User: The site on this target, the effector-binding domain of a bacterial transcription activator from Gammaproteobacteria, has an exposed tryptophan that a binder could grip. I have a minibinder of 89 residues to start from.
Target: MDIRHNEGFSVTGFTVRTCNLSEQEASTAKIASLWQHFYQQASAHLEAQSSVYGVYSNYESDVSGKYDLTVGATSMSPDCLNGQVELAVPAGKYLVFSAKGEMPAAVINLWQEIWTYFADSDCLHKRAYSYDYERYLDDSSVEICIAID
Starting binder: QSEFDRKIEKAKEDFEKVLRDYERDFREALRRADGDDPAAVARIRRRFEQFQQIANIQFRHFFFFLFFFPDRRRRRRRRAGRRRARRRQ

Predicted starting complex, target first:
Amino acid sequence: MDIRHNEGFSVTGFTVRTCNLSEQEASTAKIASLWQHFYQQASAHLEAQSSVYGVYSNYESDVSGKYDLTVGATSMSPDCLNGQVELAVPAGKYLVFSAKGEMPAAVINLWQEIWTYFADSDCLHKRAYSYDYERYLDDSSVEICIAID
Amino acid sequence: QSEFDRKIEKAKEDFEKVLRDYERDFREALRRADGDDPAAVARIRRRFEQFQQIANIQFRHFFFFLFFFPDRRRRRRRRAGRRRARRRQ
């Protein structure tokens, strides 16, 4: 992982508010339907240079509370979506973790690495719980950017 | 059967391996804690529960990813090339 000062950017997509506990039950889960909705509308309109993002924001507290998830992309015509939002992700300091491999194992293992890193009592960084995001470069490459103080 | 079915089965196998590997690490962490500090044991259990929650969420949404990524890049390049050649005005 690397410390990086990332530039601000915007994604076009859709947002839900949820929490990890409610995502464990089909009757309350929203994330899978959010991804399905985005891909059904956007998949034919994504360009080769587009990156697909899952952006976590508006944290109520930490990972145990409510947050917004925005699923969207860059470099996409806004005319192809209906009911979309634009989310501006601010410039800031991030710890960047990267993985290549078969999905979903690659991204799941990457989150485990991140959680292990910040659970260490000697960790030099604190999560800001402002904006965190998954950036999918292709079907086997992902970056996860964690905002730090 | 189909290439899609094969990808689904591979994703399930990979997901199950990730969970098994993490469960092994969880059991080792509990063994090292040895039950001497109930607060430490509770923290380890909570971290395992949180990881399982995240892993389940990621697995469910990546089912839909399997529809898109392998074919999206190849199909879009071919379609884009054909469309650009015909639609350039």
What holds the two together?

Advisor: The tryptophan is the target's Trp35. In the starting model, the binder's His61 hydrogen-bonds to it and lies against it, and the binder's Phe65 covers it too. Around it are greasy patches, such as the target's Ile108 and Trp115, and acidic residues, such as Glu102 and Asp139. The binder's second helix makes most of the contacts, and its first helix adds more along one side. The structures and the effect of every change on binding are computed predictions, not laboratory measurements.

User: Start near the end of the second helix. Is Phe67 to Lys expected to increase the binder's affinity for the target?

Advisor: Yes, an increase is expected, so Lys67 joins the current lead. Phe67 has no steady partner on the target, whereas Lys67 rests against the target's Tyr39. A plausible reason is that a long, charged chain suits this spot better than an idle greasy ring.

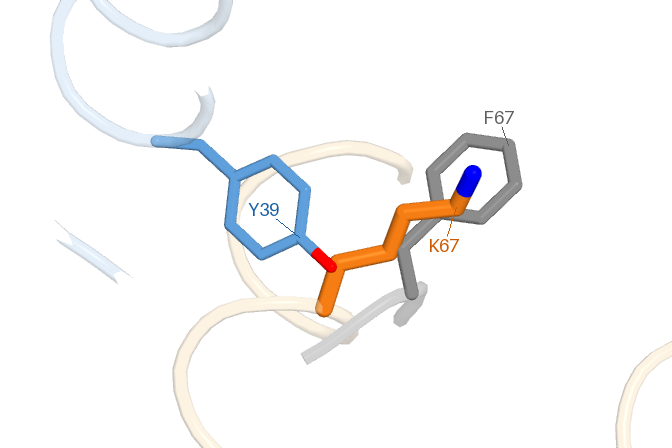
Phe67 to Lys on the binder, with the old side chain in gray, the new one in orange and the target's Tyr39 in blue. The close-ups each come from a single predicted structure, whose polar contacts are dashed; the text goes by what most predictions agree on, which may be fewer bonds.

User: Briefly: Phe51 to Ile, also on the second helix, and binding?

Advisor: Impairs it badly, by prediction, and Phe51 stays. The phenylalanine sits against the target's Ile108 and Gln112. With isoleucine, the model no longer settles on a trustworthy placement, so no new contacts can be read. Isoleucine is still greasy, so the loss may come from giving up the larger, flat ring.

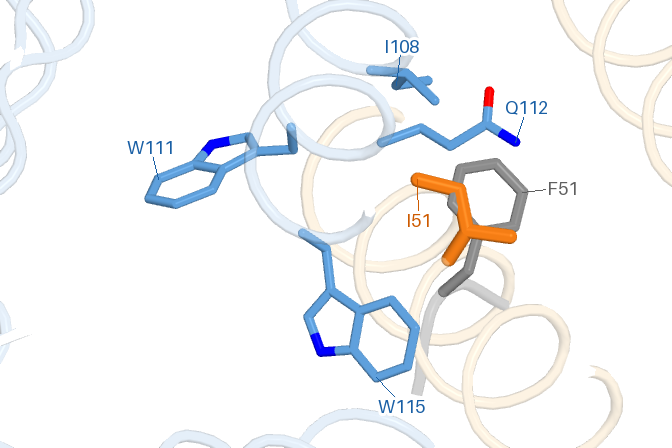
Phe51 to Ile on the binder, beside the target's Ile108, Trp111, Gln112 and Trp115.

User: Now Arg60 to Ala, further along that helix. Does it make the binder stick better to the target?

Advisor: No, it is predicted to make binding worse, and the arginine is kept. Arg60's side chain hydrogen-bonds to the backbone of the target's Glu23. Ala60 only grazes the target's Ala32. The likely cost is that lost hydrogen bond, which alanine's short, nonpolar side chain cannot replace.

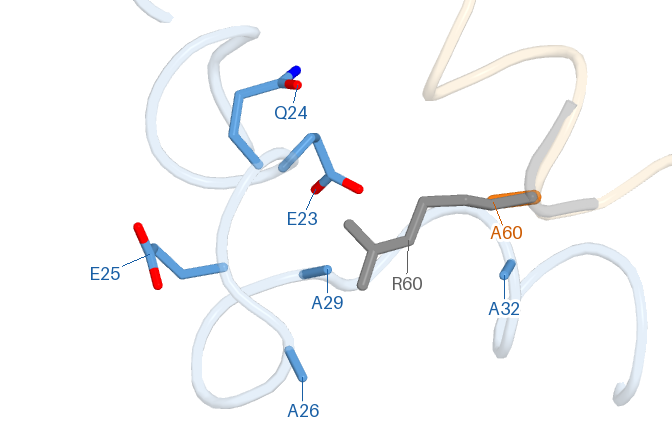
Arg60 to Ala on the binder, near the target's Glu23, Gln24, Glu25, Ala26, Ala29 and Ala32.

User: Back to position 67. Explain how Lys67 to Val changes binding to the target.

Advisor: It is expected to erode binding, so the current lead keeps Lys67. Valine loses the lysine's contact with the target's Tyr39 and finds no steady one of its own. Elsewhere, the binder's Tyr22 loses a hydrogen bond to the target's Asn109, while Gln58 and His61 each gain a contact. Valine is probably too short to do the lysine's job.

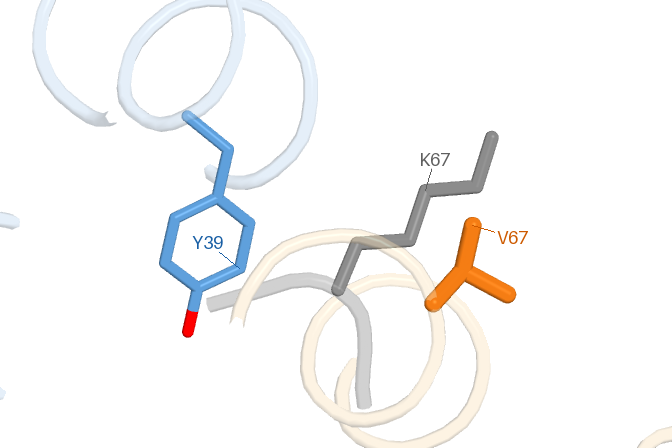
Lys67 to Val on the binder, with the target's Tyr39.

User: Is Gln58 to Asp, in the middle of the second helix, expected to increase affinity?

Advisor: No; a large decrease is expected, and Gln58 remains. The glutamine lies on the target's Val107 and Ile108 and hydrogen-bonds to its Glu134. The aspartate version has no reliable modelled pose. A negative charge placed near Glu134, itself negative, would probably be repelled, where neutral glutamine is welcome.

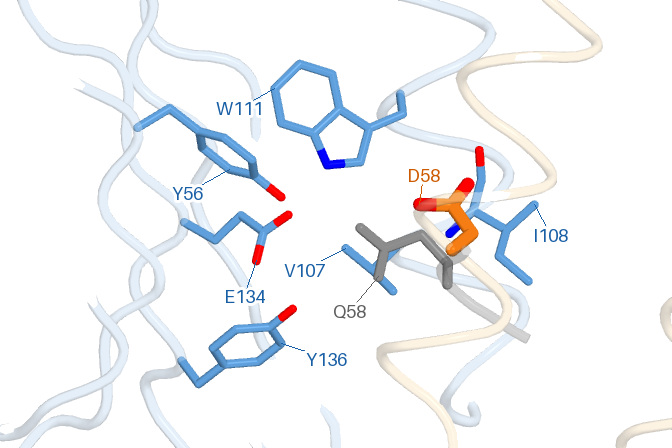
Gln58 to Asp on the binder, among the target's Tyr56, Val107, Ile108, Trp111, Glu134 and Tyr136.

User: Briefly: Phe64 to Leu and binding?

Advisor: A severe loss is predicted, and Phe64 stays in place. Its ring covers the target's Trp35 and Gln36. The leucine version can't be placed with confidence. Leucine is greasy but not aromatic, so the missing ring beside the tryptophan may be what hurts.

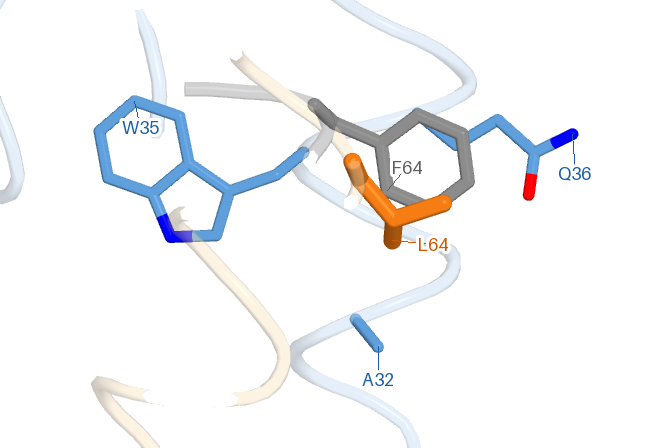
Phe64 to Leu on the binder, facing the target's Ala32, Trp35 and Gln36.

User: What about Gln53 to Arg, on the same helix? Does the binder stick better?

Advisor: No, binding is predicted to become far worse, and the glutamine is retained. Gln53 nestles against the target's Asn20 and Gln24, and its backbone also hydrogen-bonds to Gln24. With arginine, the modelled pose is too uncertain to interpret. A longer, charged side chain may simply not fit where glutamine sits snugly.

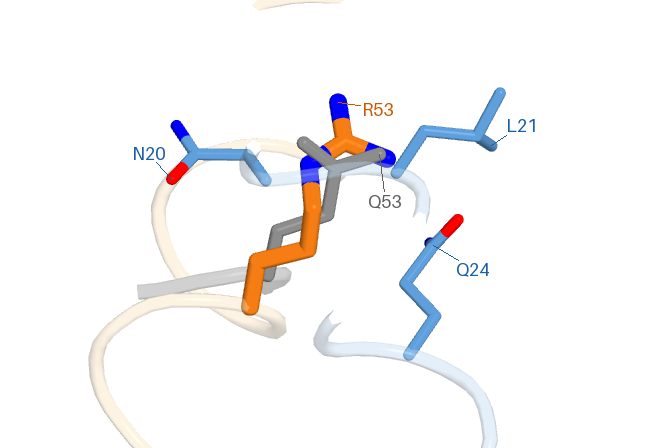
Gln53 to Arg on the binder, next to the target's Asn20, Leu21 and Gln24.

User: Explain how Ala55 to Val changes binding.

Advisor: It is expected to erode binding heavily, so Ala55 is kept. This small residue touches the target's Ile108. The valine version gives no dependable pose. Both side chains are nonpolar, which points to size: the extra bulk probably crowds a tight contact.

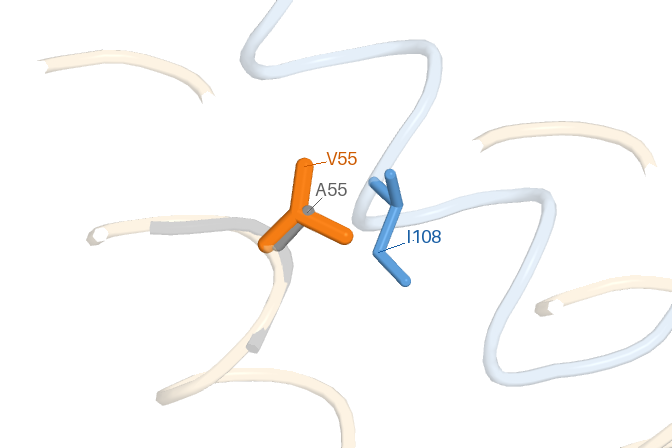
Ala55 to Val on the binder, against the target's Ile108.

User: Over to the first helix. Is Lys7 to Tyr expected to increase affinity?

Advisor: No; a decrease is expected, and Lys7 stays. In the current lead it forms a salt bridge with the target's Asp139. The tyrosine version isn't placed reliably, but tyrosine carries no positive charge to pair with that aspartate, which probably explains the setback.

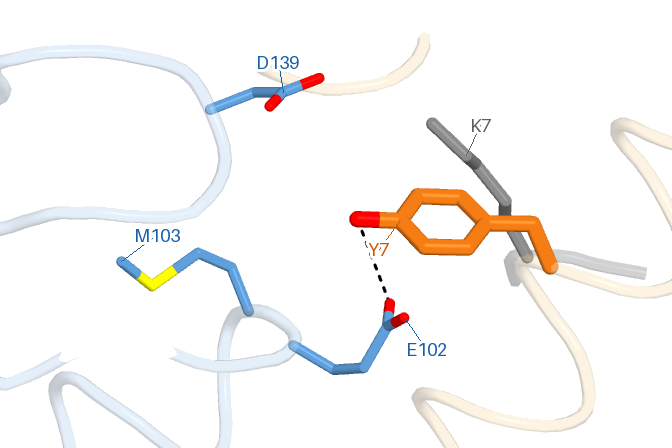
Lys7 to Tyr on the binder, near the target's Glu102, Met103 and Asp139.

User: Briefly: Ile57 to Leu, on the second helix, and binding?

Advisor: Strongly impairs it, according to the prediction, and the isoleucine remains. Ile57 fills a space beside the target's Asn20, Glu23 and Ile31. No sound pose emerges for leucine. The two side chains are equally large and greasy, so only their branching differs. Shape may matter here, but the contacts alone don't account for so steep a drop.

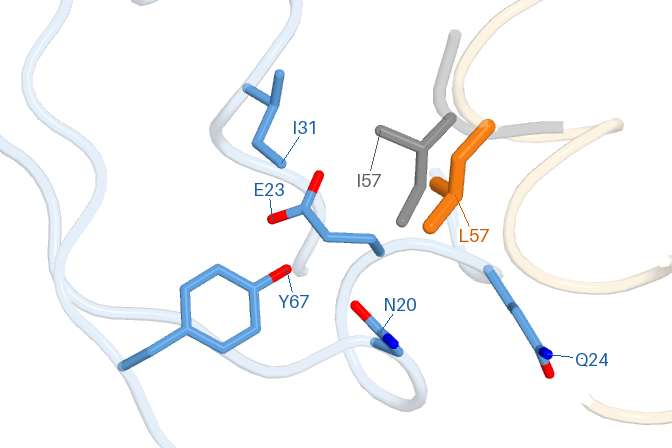
Ile57 to Leu on the binder, surrounded by the target's Asn20, Glu23, Gln24, Ile31 and Tyr67.

User: Position 51 again, this time Phe51 to Asp. Does it make the binder stick better to the target?

Advisor: No, it is predicted to make binding much worse, and Phe51 is kept. The ring's contacts with the target's Ile108 and Gln112 are at stake, and the aspartate version yields no credible pose. A small charged group is probably a poor match for greasy Ile108. Isoleucine fares badly here too, so being greasy isn't enough.

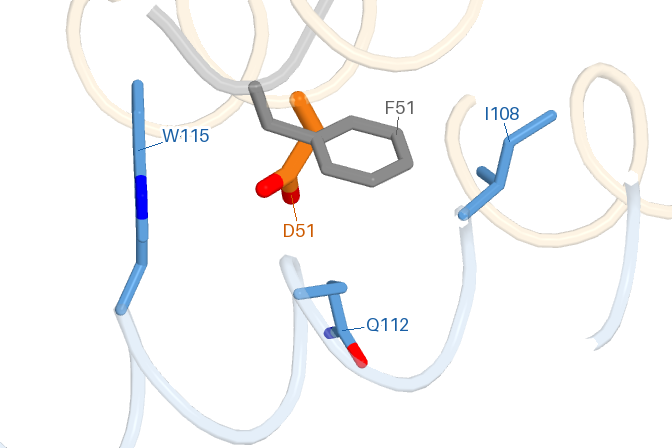
Phe51 to Asp on the binder, with the target's Ile108, Gln112 and Trp115.

User: Explain how Ala11 to Gly, on the first helix, changes binding.

Advisor: It is predicted to boost binding greatly, and Gly11 enters the current lead. The residue itself hardly explains this: alanine and glycine alike just brush the target's Met103 and Pro104. The visible gains are at its neighbors, as the binder's Lys10 now reaches the target's Glu102 and Phe15 meets Pro104. Perhaps the smaller residue lets the helix sit better, but that is a guess.

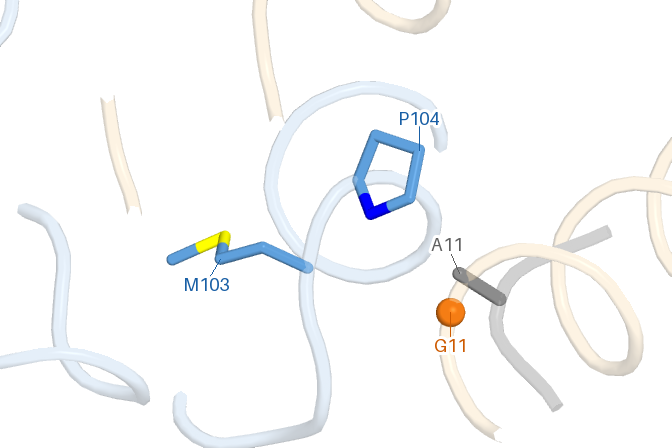
Ala11 to Gly on the binder, by the target's Met103 and Pro104.

User: Is Arg72 to Ile, on the third helix, expected to increase affinity?

Advisor: No; a large decrease is expected, and Arg72 stays. The arginine has no steady contact in the current lead, while Ile72 gains three, with the target's Tyr39, Ser43 and Leu46. Yet the first helix loses its grip: Lys7 gives up Asp139, Lys10 gives up Glu102 and Phe15 gives up Pro104. Those losses, two of them between opposite charges, may outweigh the new greasy contacts.

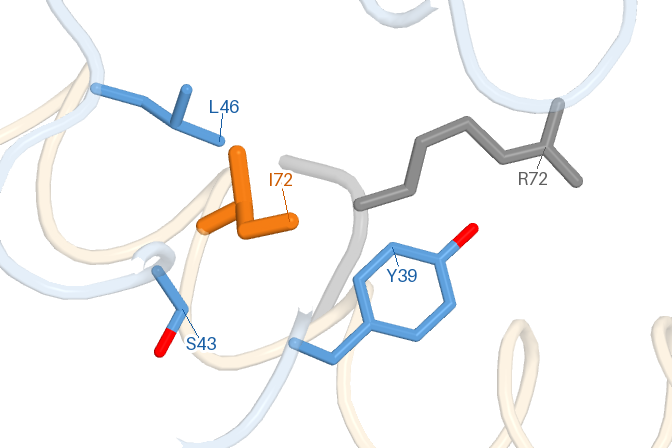
Arg72 to Ile on the binder, with the old binder laid onto the new pose and the target's Tyr39, Ser43 and Leu46 shown.

User: Briefly: Phe59 to Arg, on the second helix, and binding?

Advisor: A heavy loss is predicted, so Phe59 remains. The contacts don't show why. Either side chain only skims the target's Pro104, and three other binder residues, Val18, Arg60 and Phe68, even gain contacts. A new partner on the list is no guarantee of tighter predicted binding.

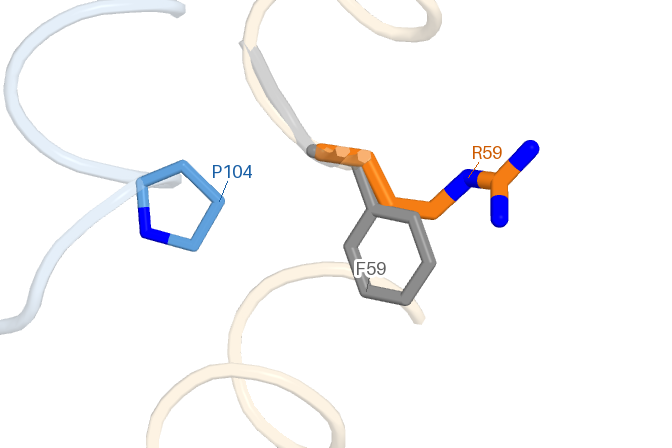
Phe59 to Arg on the binder, at the target's Pro104.

User: On the first helix, does Tyr22 to Arg make the binder stick better to the target?

Advisor: Yes, it is predicted to improve binding, and Arg22 is carried forward. Both side chains hydrogen-bond to the target's Asn109. Arginine gives up tyrosine's contact with Gln112, and Phe15 lets go of Pro104, but the binder's Arg60 now also lies on Gln24. A flexible, polar chain probably suits these polar neighbors at least as well as a ring.

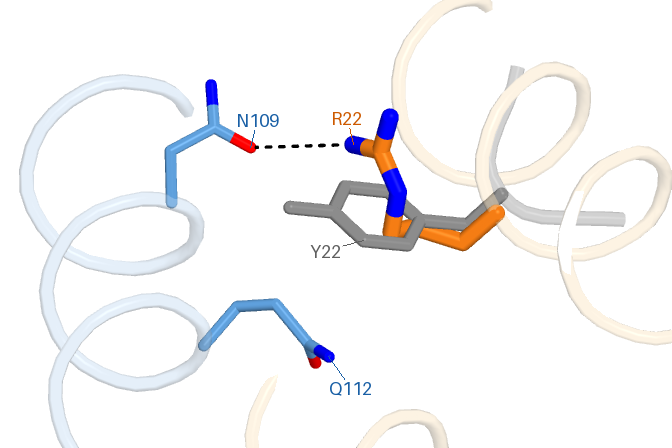
Tyr22 to Arg on the binder, close to the target's Asn109 and Gln112.

User: Now the residue on the tryptophan. Explain how His61 to Lys changes binding.

Advisor: It is expected to leave binding about as it is, so the current lead keeps His61. Histidine touches the target's Ile31, Ala32 and Trp35 and hydrogen-bonds to Trp35. Lysine still covers Trp35, and adds a salt bridge to Glu134 and a hydrogen bond to Tyr136. Meanwhile Lys7 loses its salt bridge to Glu102 and Arg22 its bond to Asn109. Gains and losses seem to cancel.

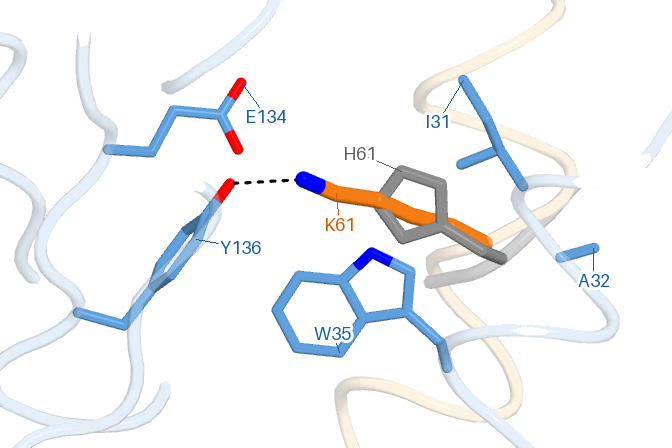
His61 to Lys on the binder, around the target's Ile31, Ala32, Trp35, Glu134 and Tyr136.

User: Is Phe64 to Tyr expected to increase affinity?

Advisor: No; no real change is expected, and phenylalanine stays. Tyrosine keeps the contacts with the target's Trp35 and Gln36 and adds a hydrogen bond to Gln36. Unlike leucine, it preserves the aromatic ring, which probably explains why it is tolerated. The extra bond brings no predicted gain.

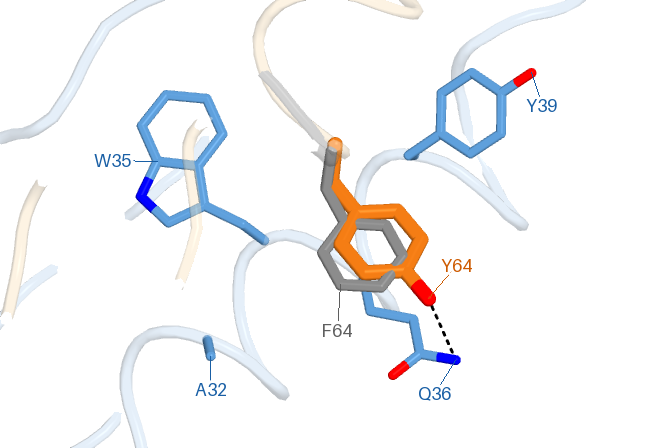
Phe64 to Tyr on the binder, over the target's Ala32, Trp35, Gln36 and Tyr39.

User: Briefly: Phe15 to Tyr, on the first helix, and binding?

Advisor: Practically no effect is predicted, so Phe15 is retained. Both rings rest on the target's Ile108, and tyrosine also meets Pro104. Against that, the binder's Arg60 loses its contacts with Gln24. The similar size and shared aromatic ring probably make the two interchangeable here.

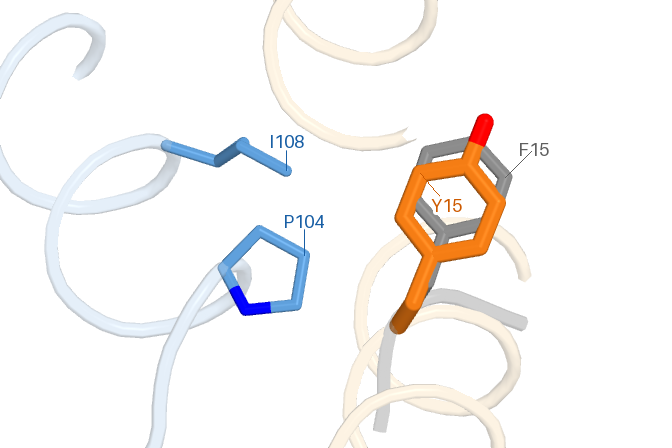
Phe15 to Tyr on the binder, beside the target's Pro104 and Ile108.

User: Where does that leave the design?

Advisor: The best design is the starting binder with three changes, Phe67 to Lys, Ala11 to Gly and Tyr22 to Arg, and it is predicted to bind far better than the start.
Final binder: QSEFDRKIEKGKEDFEKVLRDRERDFREALRRADGDDPAAVARIRRRFEQFQQIANIQFRHFFFFLKFFPDRRRRRRRRAGRRRARRRQ

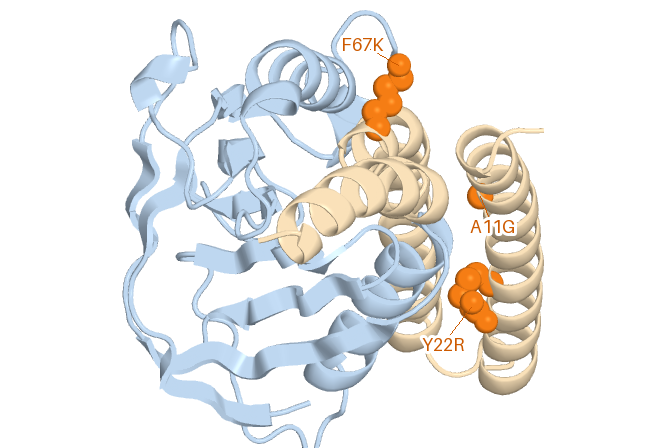
The whole final complex, with the target in pale blue, the binder in pale orange and the side chains that differ from the start as orange spheres.

User: So what does this target want from a binder?

Advisor: The predictions favor a second helix that is left largely alone. Keep an aromatic ring at 64 over the target's Trp35, either phenylalanine or tyrosine, and phenylalanine at 51 against Ile108, where both isoleucine and aspartate fare badly. Keep 55 small, and keep isoleucine at 57, since even leucine is costly. Neutral glutamines suit 53 and 58; avoid arginine at the first and aspartate at the second, close to Glu134. Arg60 earns its place by holding the backbone of Glu23, and position 61 accepts histidine or lysine.

At the edges, positive charge helps in the right places: Lys7 facing Glu102 and Asp139, Lys67 by Tyr39, and Arg22 by Asn109. It is no cure-all, since arginine at 59 is predicted to do serious harm. Position 15 takes either phenylalanine or tyrosine.

Two lessons carry more doubt. Glycine at 11 gives a large predicted gain, and isoleucine at 72 a large loss, yet neither follows from that residue's own contacts. Both coincide with shifts along the first helix, so check how the whole binder sits before trusting any single new contact.